Varying a nanobody against a YCII-related protein

The nanobody covers a patch of a YCII-related domain-containing protein from Actinomycetes where a helical stretch leads through a loop into a strand. The structures and binding effects described here are computed, not measured, and may be mistaken.

Target sequence: MPFFAVHYTYSEATVPGRDTHRPRHRAWLADQLTAGALVTSGPYTDGSGALLLFRAESAEELRALLADDPFAREQLIDAVRIDEWLPVLGAFTD

Starting nanobody: AVQLQASGGGFVQPGGSLRLSCAASGFTKPIYRMGWFRQAPGKEREFVSAIRINDGSTYYADSVKGRFTISRDNSKNTVYLQMNSLRAEDTATYYCAAMIIPVEVRADSFEYWGQGTQVTVSS

Folding the sequences together gives this model.
Amino acid sequence: MPFFAVHYTYSEATVPGRDTHRPRHRAWLADQLTAGALVTSGPYTDGSGALLLFRAESAEELRALLADDPFAREQLIDAVRIDEWLPVLGAFTD
Amino acid sequence: AVQLQASGGGFVQPGGSLRLSCAASGFTKPIYRMGWFRQAPGKEREFVSAIRINDGSTYYADSVKGRFTISRDNSKNTVYLQMNSLRAEDTATYYCAAMIIPVEVRADSFEYWGQGTQVTVSS
């Protein structure tokens, strides 16, 4: 099952909405982690966005899953970039 | 069932105008962006214009800026493409498309596609 690096881009305009919806967003992330779809995630330290590492059968499947993120439902994400990713060294390599 | 129903194509002389419509139905999640792509025979499908449904922000290909205007009517779940000052190179099949999350505007980023409507510009 392929890995995908998902990059969220945020703006200052969505800070209040993201603060309001962060508990639901974190709960949704935790569900994806328990289901084995989410590998890890976290915000960039400058507040400009977040990195989410997923496993999915395809980018199409992953886009459908991401549409359920409370941040996506509330349209609090300025851009999403999805890159298929191959671990070469370190974790997740056999 | 999710549908995007495009209409408004036709034959027009150079310099003329047409207005395309795309009505969305059956969506269970909010649409983030709707847009128009076009494909002429023997060419790849190309981006024309898109609009973010929530705030009305618009995007245009350079080849259509100043001539085409995209707009929305959220009460009807419909977007429009007003095409003015039409040229022969605008001849194409025009496709309406929708995306749910804010990925890059590329043809492979849109999950939902309408049937095409033909626009023919010829003297």

Residues are numbered sequentially along each chain, with no antibody numbering scheme. In the nanobody's CDR1, Lys29 forms a salt bridge with target Asp68, while CDR1 and CDR2 both meet Gln75 in the target's loop. CDR3 residues Ile100 to Val103 reach from the helical surface to the strand. Each mutant is built from and compared with the reference, the best design so far, which is initially the starting nanobody.

Y32L replaces a CDR1 tyrosine that rests against target Gln75. It is predicted to weaken binding. The mutant cannot be placed reliably on the target, so its contacts are unknown, but leucine may be a poor substitute for a flat ring against the glutamine.

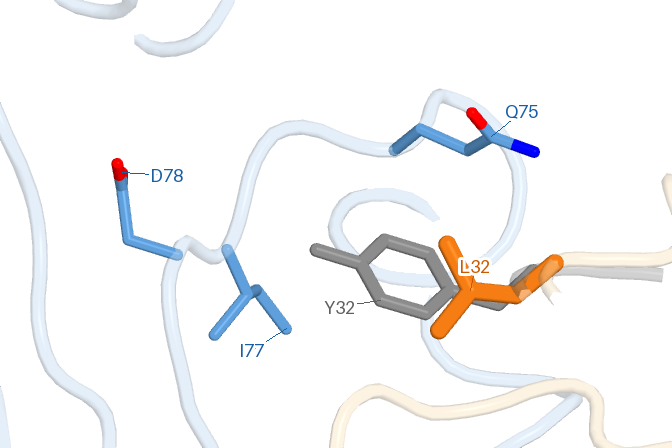
Y32L is shown with the old side chain in gray, the new one in orange, and target Gln75, Ile77 and Asp78 in blue. Throughout, dashed lines are the polar contacts of just the one model drawn; the description keeps to bonds found in a majority of the models.

S109D puts a negative charge in CDR3, where serine only grazes target Arg63. The mutant is less likely to bind, by the model. An acid near an arginine might seem attractive, but no dependable structure emerges to explain the result.

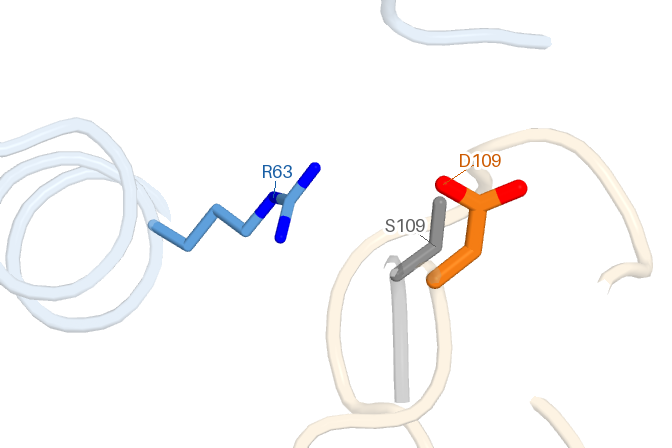
S109D is shown beside target Arg63.

V103Y enlarges a CDR3 valine that sits against Val80 in the target's strand. The replacement is predicted to be deleterious. The binding geometry becomes uncertain, perhaps because tyrosine needs more room than this site offers.

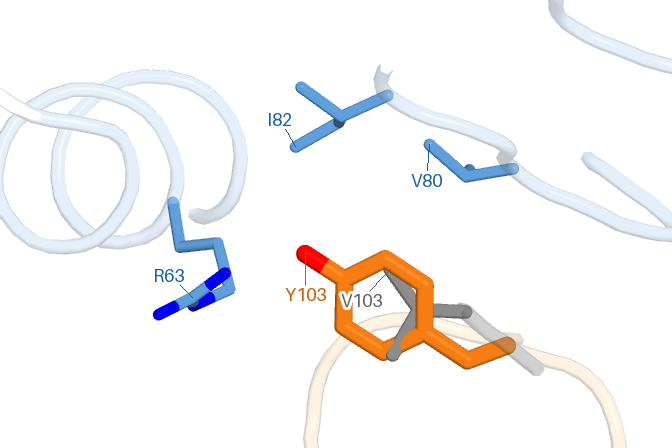
V103Y is shown with target Arg63, Val80 and Ile82.

K29Y/I101F/V103Q alters CDR1 and CDR3 together. Besides its salt bridge, Lys29 touches target Ala67 and hydrogen-bonds to the backbone of Ala64. Ile101 lies against target Arg63, Leu66 and Ala67, and Val103 against Val80. The mutant is predicted to bind worse and has no trustworthy placement. Lost charge pairing or disturbed nonpolar packing could be responsible, but the effects cannot be separated.

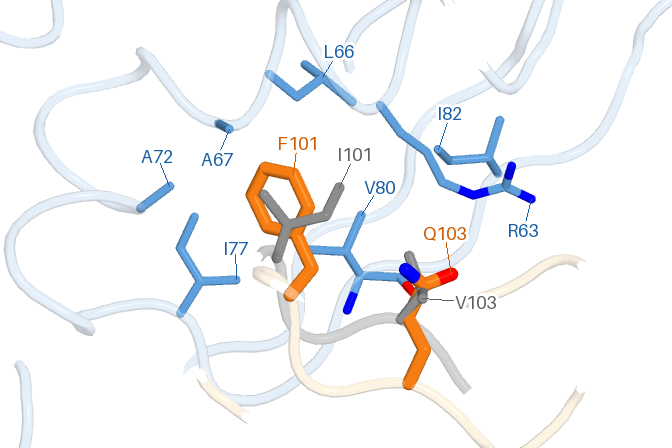
I101F and V103Q are shown with target residues including Arg63, Leu66, Ala67 and Val80.

D55S removes a charge from CDR2, at an aspartate with no lasting target contact. It is predicted to be neutral, and the reference keeps Asp55. Serine does not engage the target either, which probably explains the indifference.

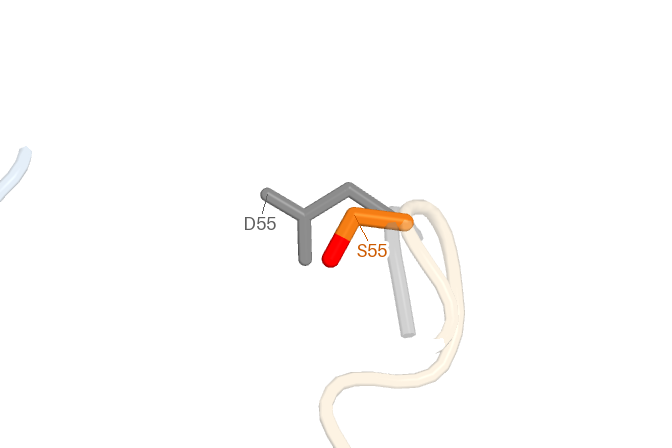
D55S is shown with no target residue near enough to draw.

V103F swaps the valine against target Val80 for a purely nonpolar ring. It is predicted to weaken binding, and the complex is poorly defined. Since phenylalanine and tyrosine both fare worse than valine, ring bulk is a likelier cause than the tyrosine hydroxyl.

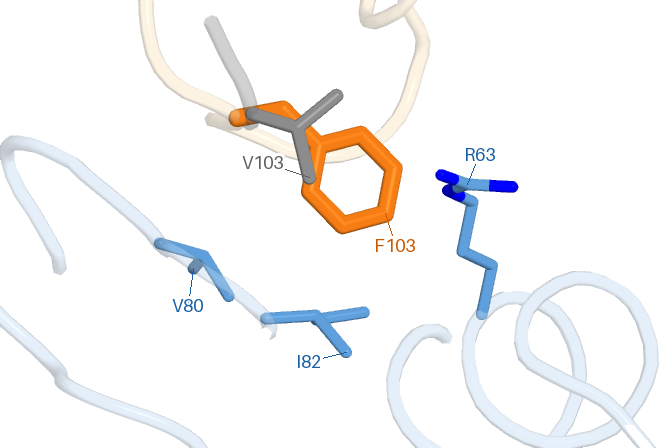
V103F is shown with target Arg63, Val80 and Ile82.

P30A replaces a CDR1 proline that brushes target Arg73 and Gln75. Predicted binding is about the same, so Pro30 stays. Alanine still skims Gln75, suggesting that the proline ring adds little at this edge of the interface.

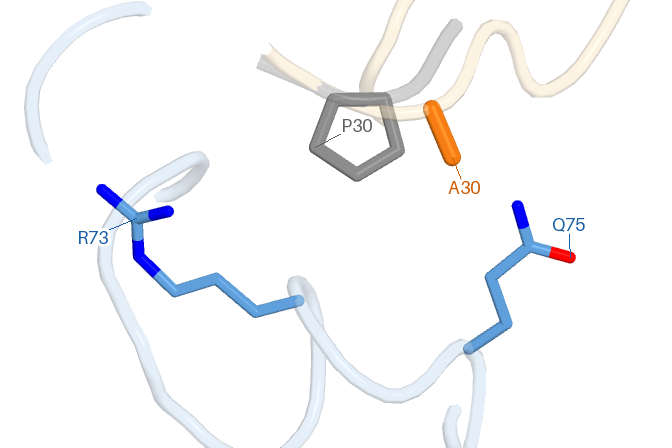
P30A is shown near target Arg73 and Gln75.

D55G/M99D/I101L changes Asp55 and Met99, neither in steady contact with the target, along with Ile101, which rests on target Arg63, Leu66 and Ala67. By the model, this mutant is less likely to bind, and its position on the target is unclear. Leucine may fit the helix less well, or the glycine and the new aspartate may unsettle their loops.

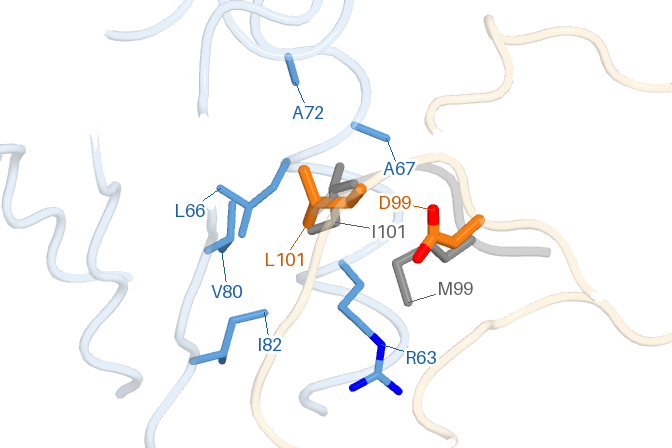
I101L and M99D are shown with target residues including Arg63, Leu66 and Ala67.

N54T replaces a CDR2 asparagine that both touches and hydrogen-bonds to target Gln75. The mutant is predicted to bind worse. Its contacts cannot be assigned with confidence, though threonine, short and branched near the backbone, may reach Gln75 poorly.

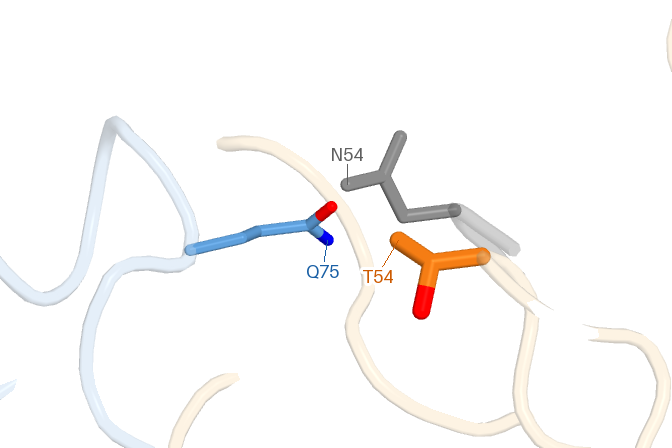
N54T is shown beside target Gln75.

P102M replaces the CDR3 proline that nestles against target Ile77, Asp78, Ala79 and Val80 and shares a backbone hydrogen bond with Val80. The change is predicted to be deleterious, leaving no reliable binding arrangement. Proline's ring plausibly holds the backbone in position to pair with the strand, which flexible methionine would not enforce.

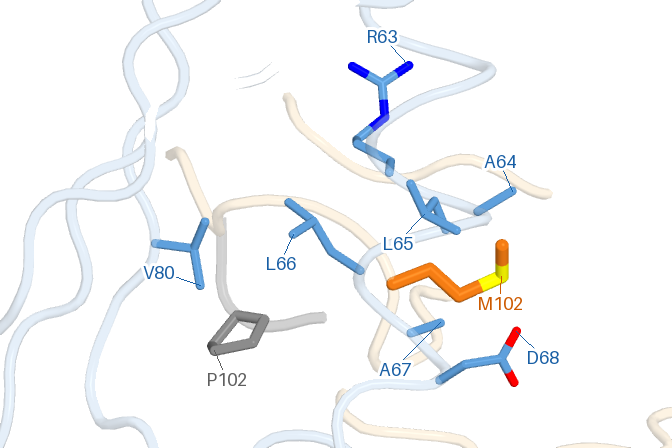
P102M is overlaid on the reference pose, with target Arg63 to Asp68 and Val80 drawn.

S109N puts a neutral amide in place of the serine that lightly touches target Arg63. It is predicted to strengthen binding greatly, and this mutant becomes the reference. Asn109 hydrogen-bonds to Arg63, probably helped by its longer reach. The similarly sized aspartate fares worse than serine, so neutrality may matter too, perhaps because the nanobody's Asp108 and Glu111 already make this loop acidic.

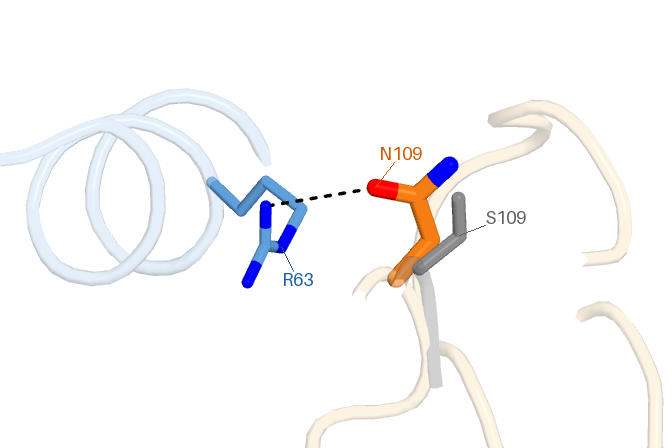
S109N is shown beside target Arg63.

E111D shortens a CDR3 glutamate that forms a salt bridge with target Arg63 in the new reference. The replacement is predicted to be beneficial and is carried forward. Asp111 keeps the bridge and also lies against the arginine. This closer fit may outweigh any repulsion from target Glu60, which is now nearby.

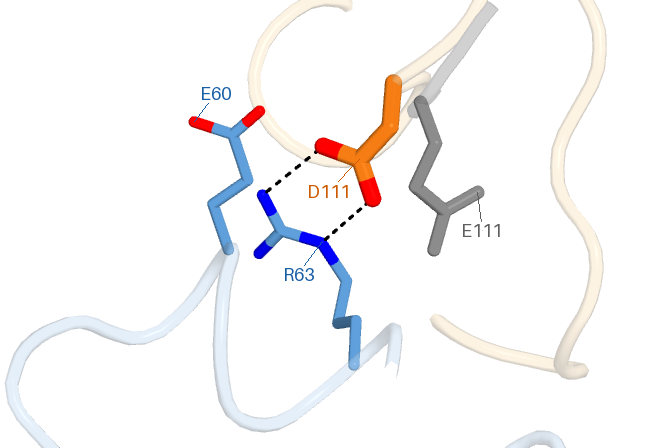
E111D is shown with target Glu60 and Arg63.

N54Y places a ring where the asparagine now leans on target Gln75 without its earlier hydrogen bond. It is predicted to be neutral and is not kept. Tyr54 also lies against Gln75, but the nanobody's Tyr32 loses its contact with that residue, so one ring may simply stand in for the other.

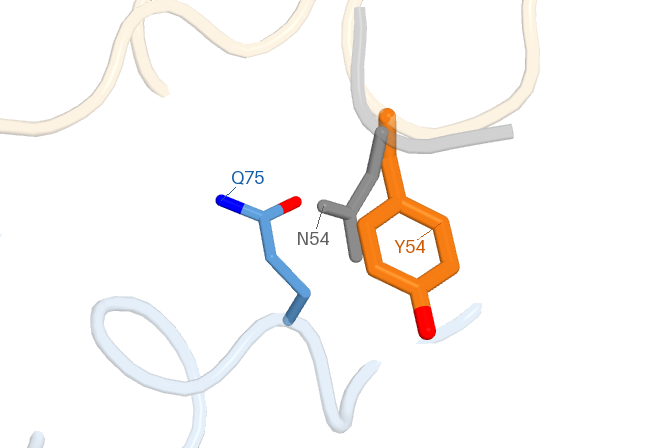
N54Y is shown beside target Gln75.

N54Q/I100L/N109S changes Asn54, against target Gln75, Ile100, against target Ala67, and Asn109, which by now only grazes target Arg63. The mutant is predicted to bind better and becomes the reference. Gln54, Leu100 and Ser109 make much the same contacts as their predecessors, so the contacts do not explain the gain, and no single replacement can be credited. Returning to serine may cost little because the asparagine's hydrogen bond is already absent once Asp111 is present.

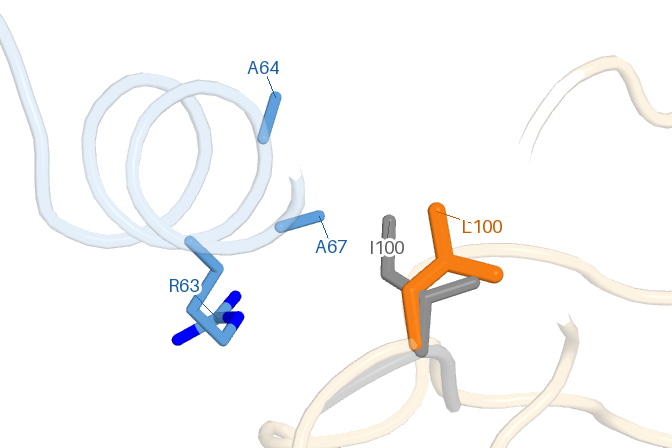
I100L is shown with target Arg63, Ala64 and Ala67.

P102V puts a nonpolar residue of similar size in place of the proline that covers target Ile77 to Val80 and pairs with the Val80 backbone. The mutant is far less likely to bind, by the model, and finds no convincing placement. Together with the methionine result, this suggests that the position needs proline's shape and backbone restraint as well as its nonpolar surface.

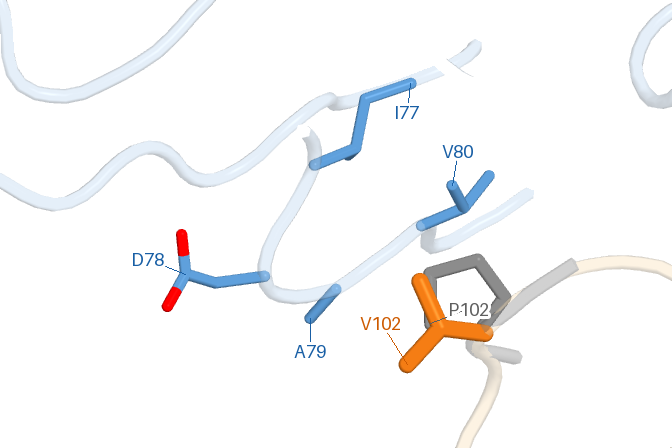
P102V is shown with target Ile77, Asp78, Ala79 and Val80.

I101Q/P102G/S109T replaces the isoleucine on the target's helix, the proline on its strand and the serine at the fringe of its Arg63. It is predicted to weaken binding sharply, and the new contacts are uncertain. A polar glutamine and a flexible glycine could undo the central packing, although the share of each replacement is unknown.

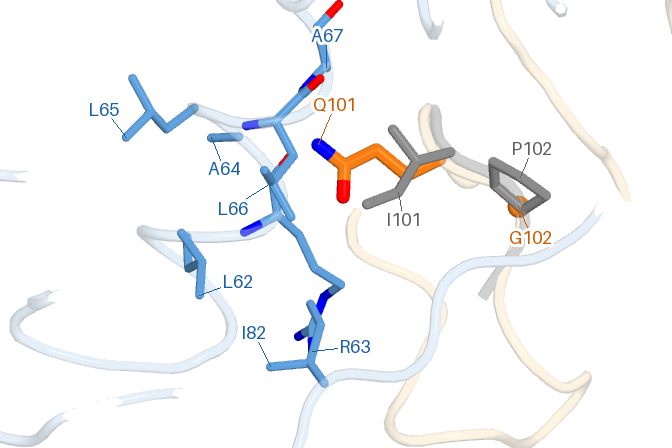
P102G and I101Q are overlaid on the reference pose, with target Leu62 to Ala67 and Ile82 drawn.

D111W puts a large uncharged ring in place of the aspartate that pairs with target Arg63 and sits near target Glu60. It is predicted to be strongly deleterious. Trp111 hardly reaches Arg63, and the nanobody's Val103 and Asp108 lose their contacts with that arginine too. Elsewhere, nanobody Arg52 gains a hydrogen bond to the target's Gln75 backbone, while Ile101 meets target Val80 and Phe110 meets target Ala59. These gains apparently cannot make up for the salt bridge and the contacts around it.

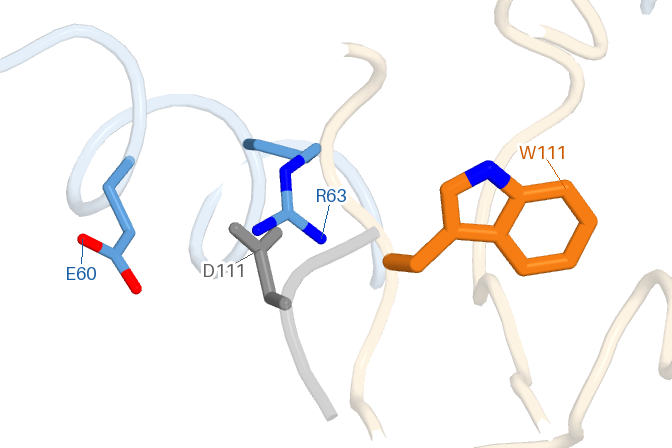
D111W is shown with target Glu60 and Arg63.

The best design overall carries N54Q/I100L/E111D, with position 109 back at its original serine, and is predicted to bind far better than the starting nanobody.

Final nanobody: AVQLQASGGGFVQPGGSLRLSCAASGFTKPIYRMGWFRQAPGKEREFVSAIRIQDGSTYYADSVKGRFTISRDNSKNTVYLQMNSLRAEDTATYYCAAMLIPVEVRADSFDYWGQGTQVTVSS

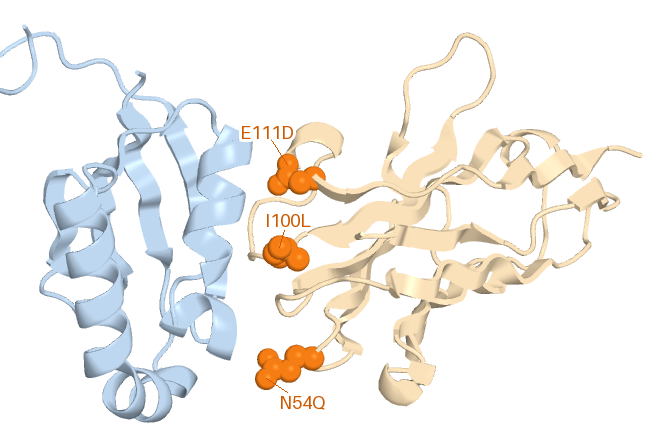
The whole final complex is shown with the target in pale blue, the nanobody in pale orange, and the N54Q/I100L/E111D side chains as orange spheres.

The predictions favor a binder that lays a compact nonpolar stretch of CDR3 across this target. Leu100 and Ile101 cover the helix around target Ala67, Pro102 pairs with the strand at target Val80, and Val103 touches both Val80 and Arg63. Beside this core, they favor a short acid at binder position 111 to pair with target Arg63, which also hydrogen-bonds to the backbone of binder Asp108. Asparagine at 109 helps alongside Glu111, though the best design does without it.

Around target Gln75, the favored binder has an aromatic Tyr32, a hydrogen-bonding Arg52 and a glutamine at 54, where asparagine and tyrosine also appear acceptable. It keeps Lys29 opposite target Asp68, although that pairing is never tested alone, and its positions 30 and 55 tolerate alanine and serine respectively. The predictions argue against replacing Pro102, and against aromatic rings at 103, tryptophan at 111, aspartate at 109, leucine at 32 and threonine at 54.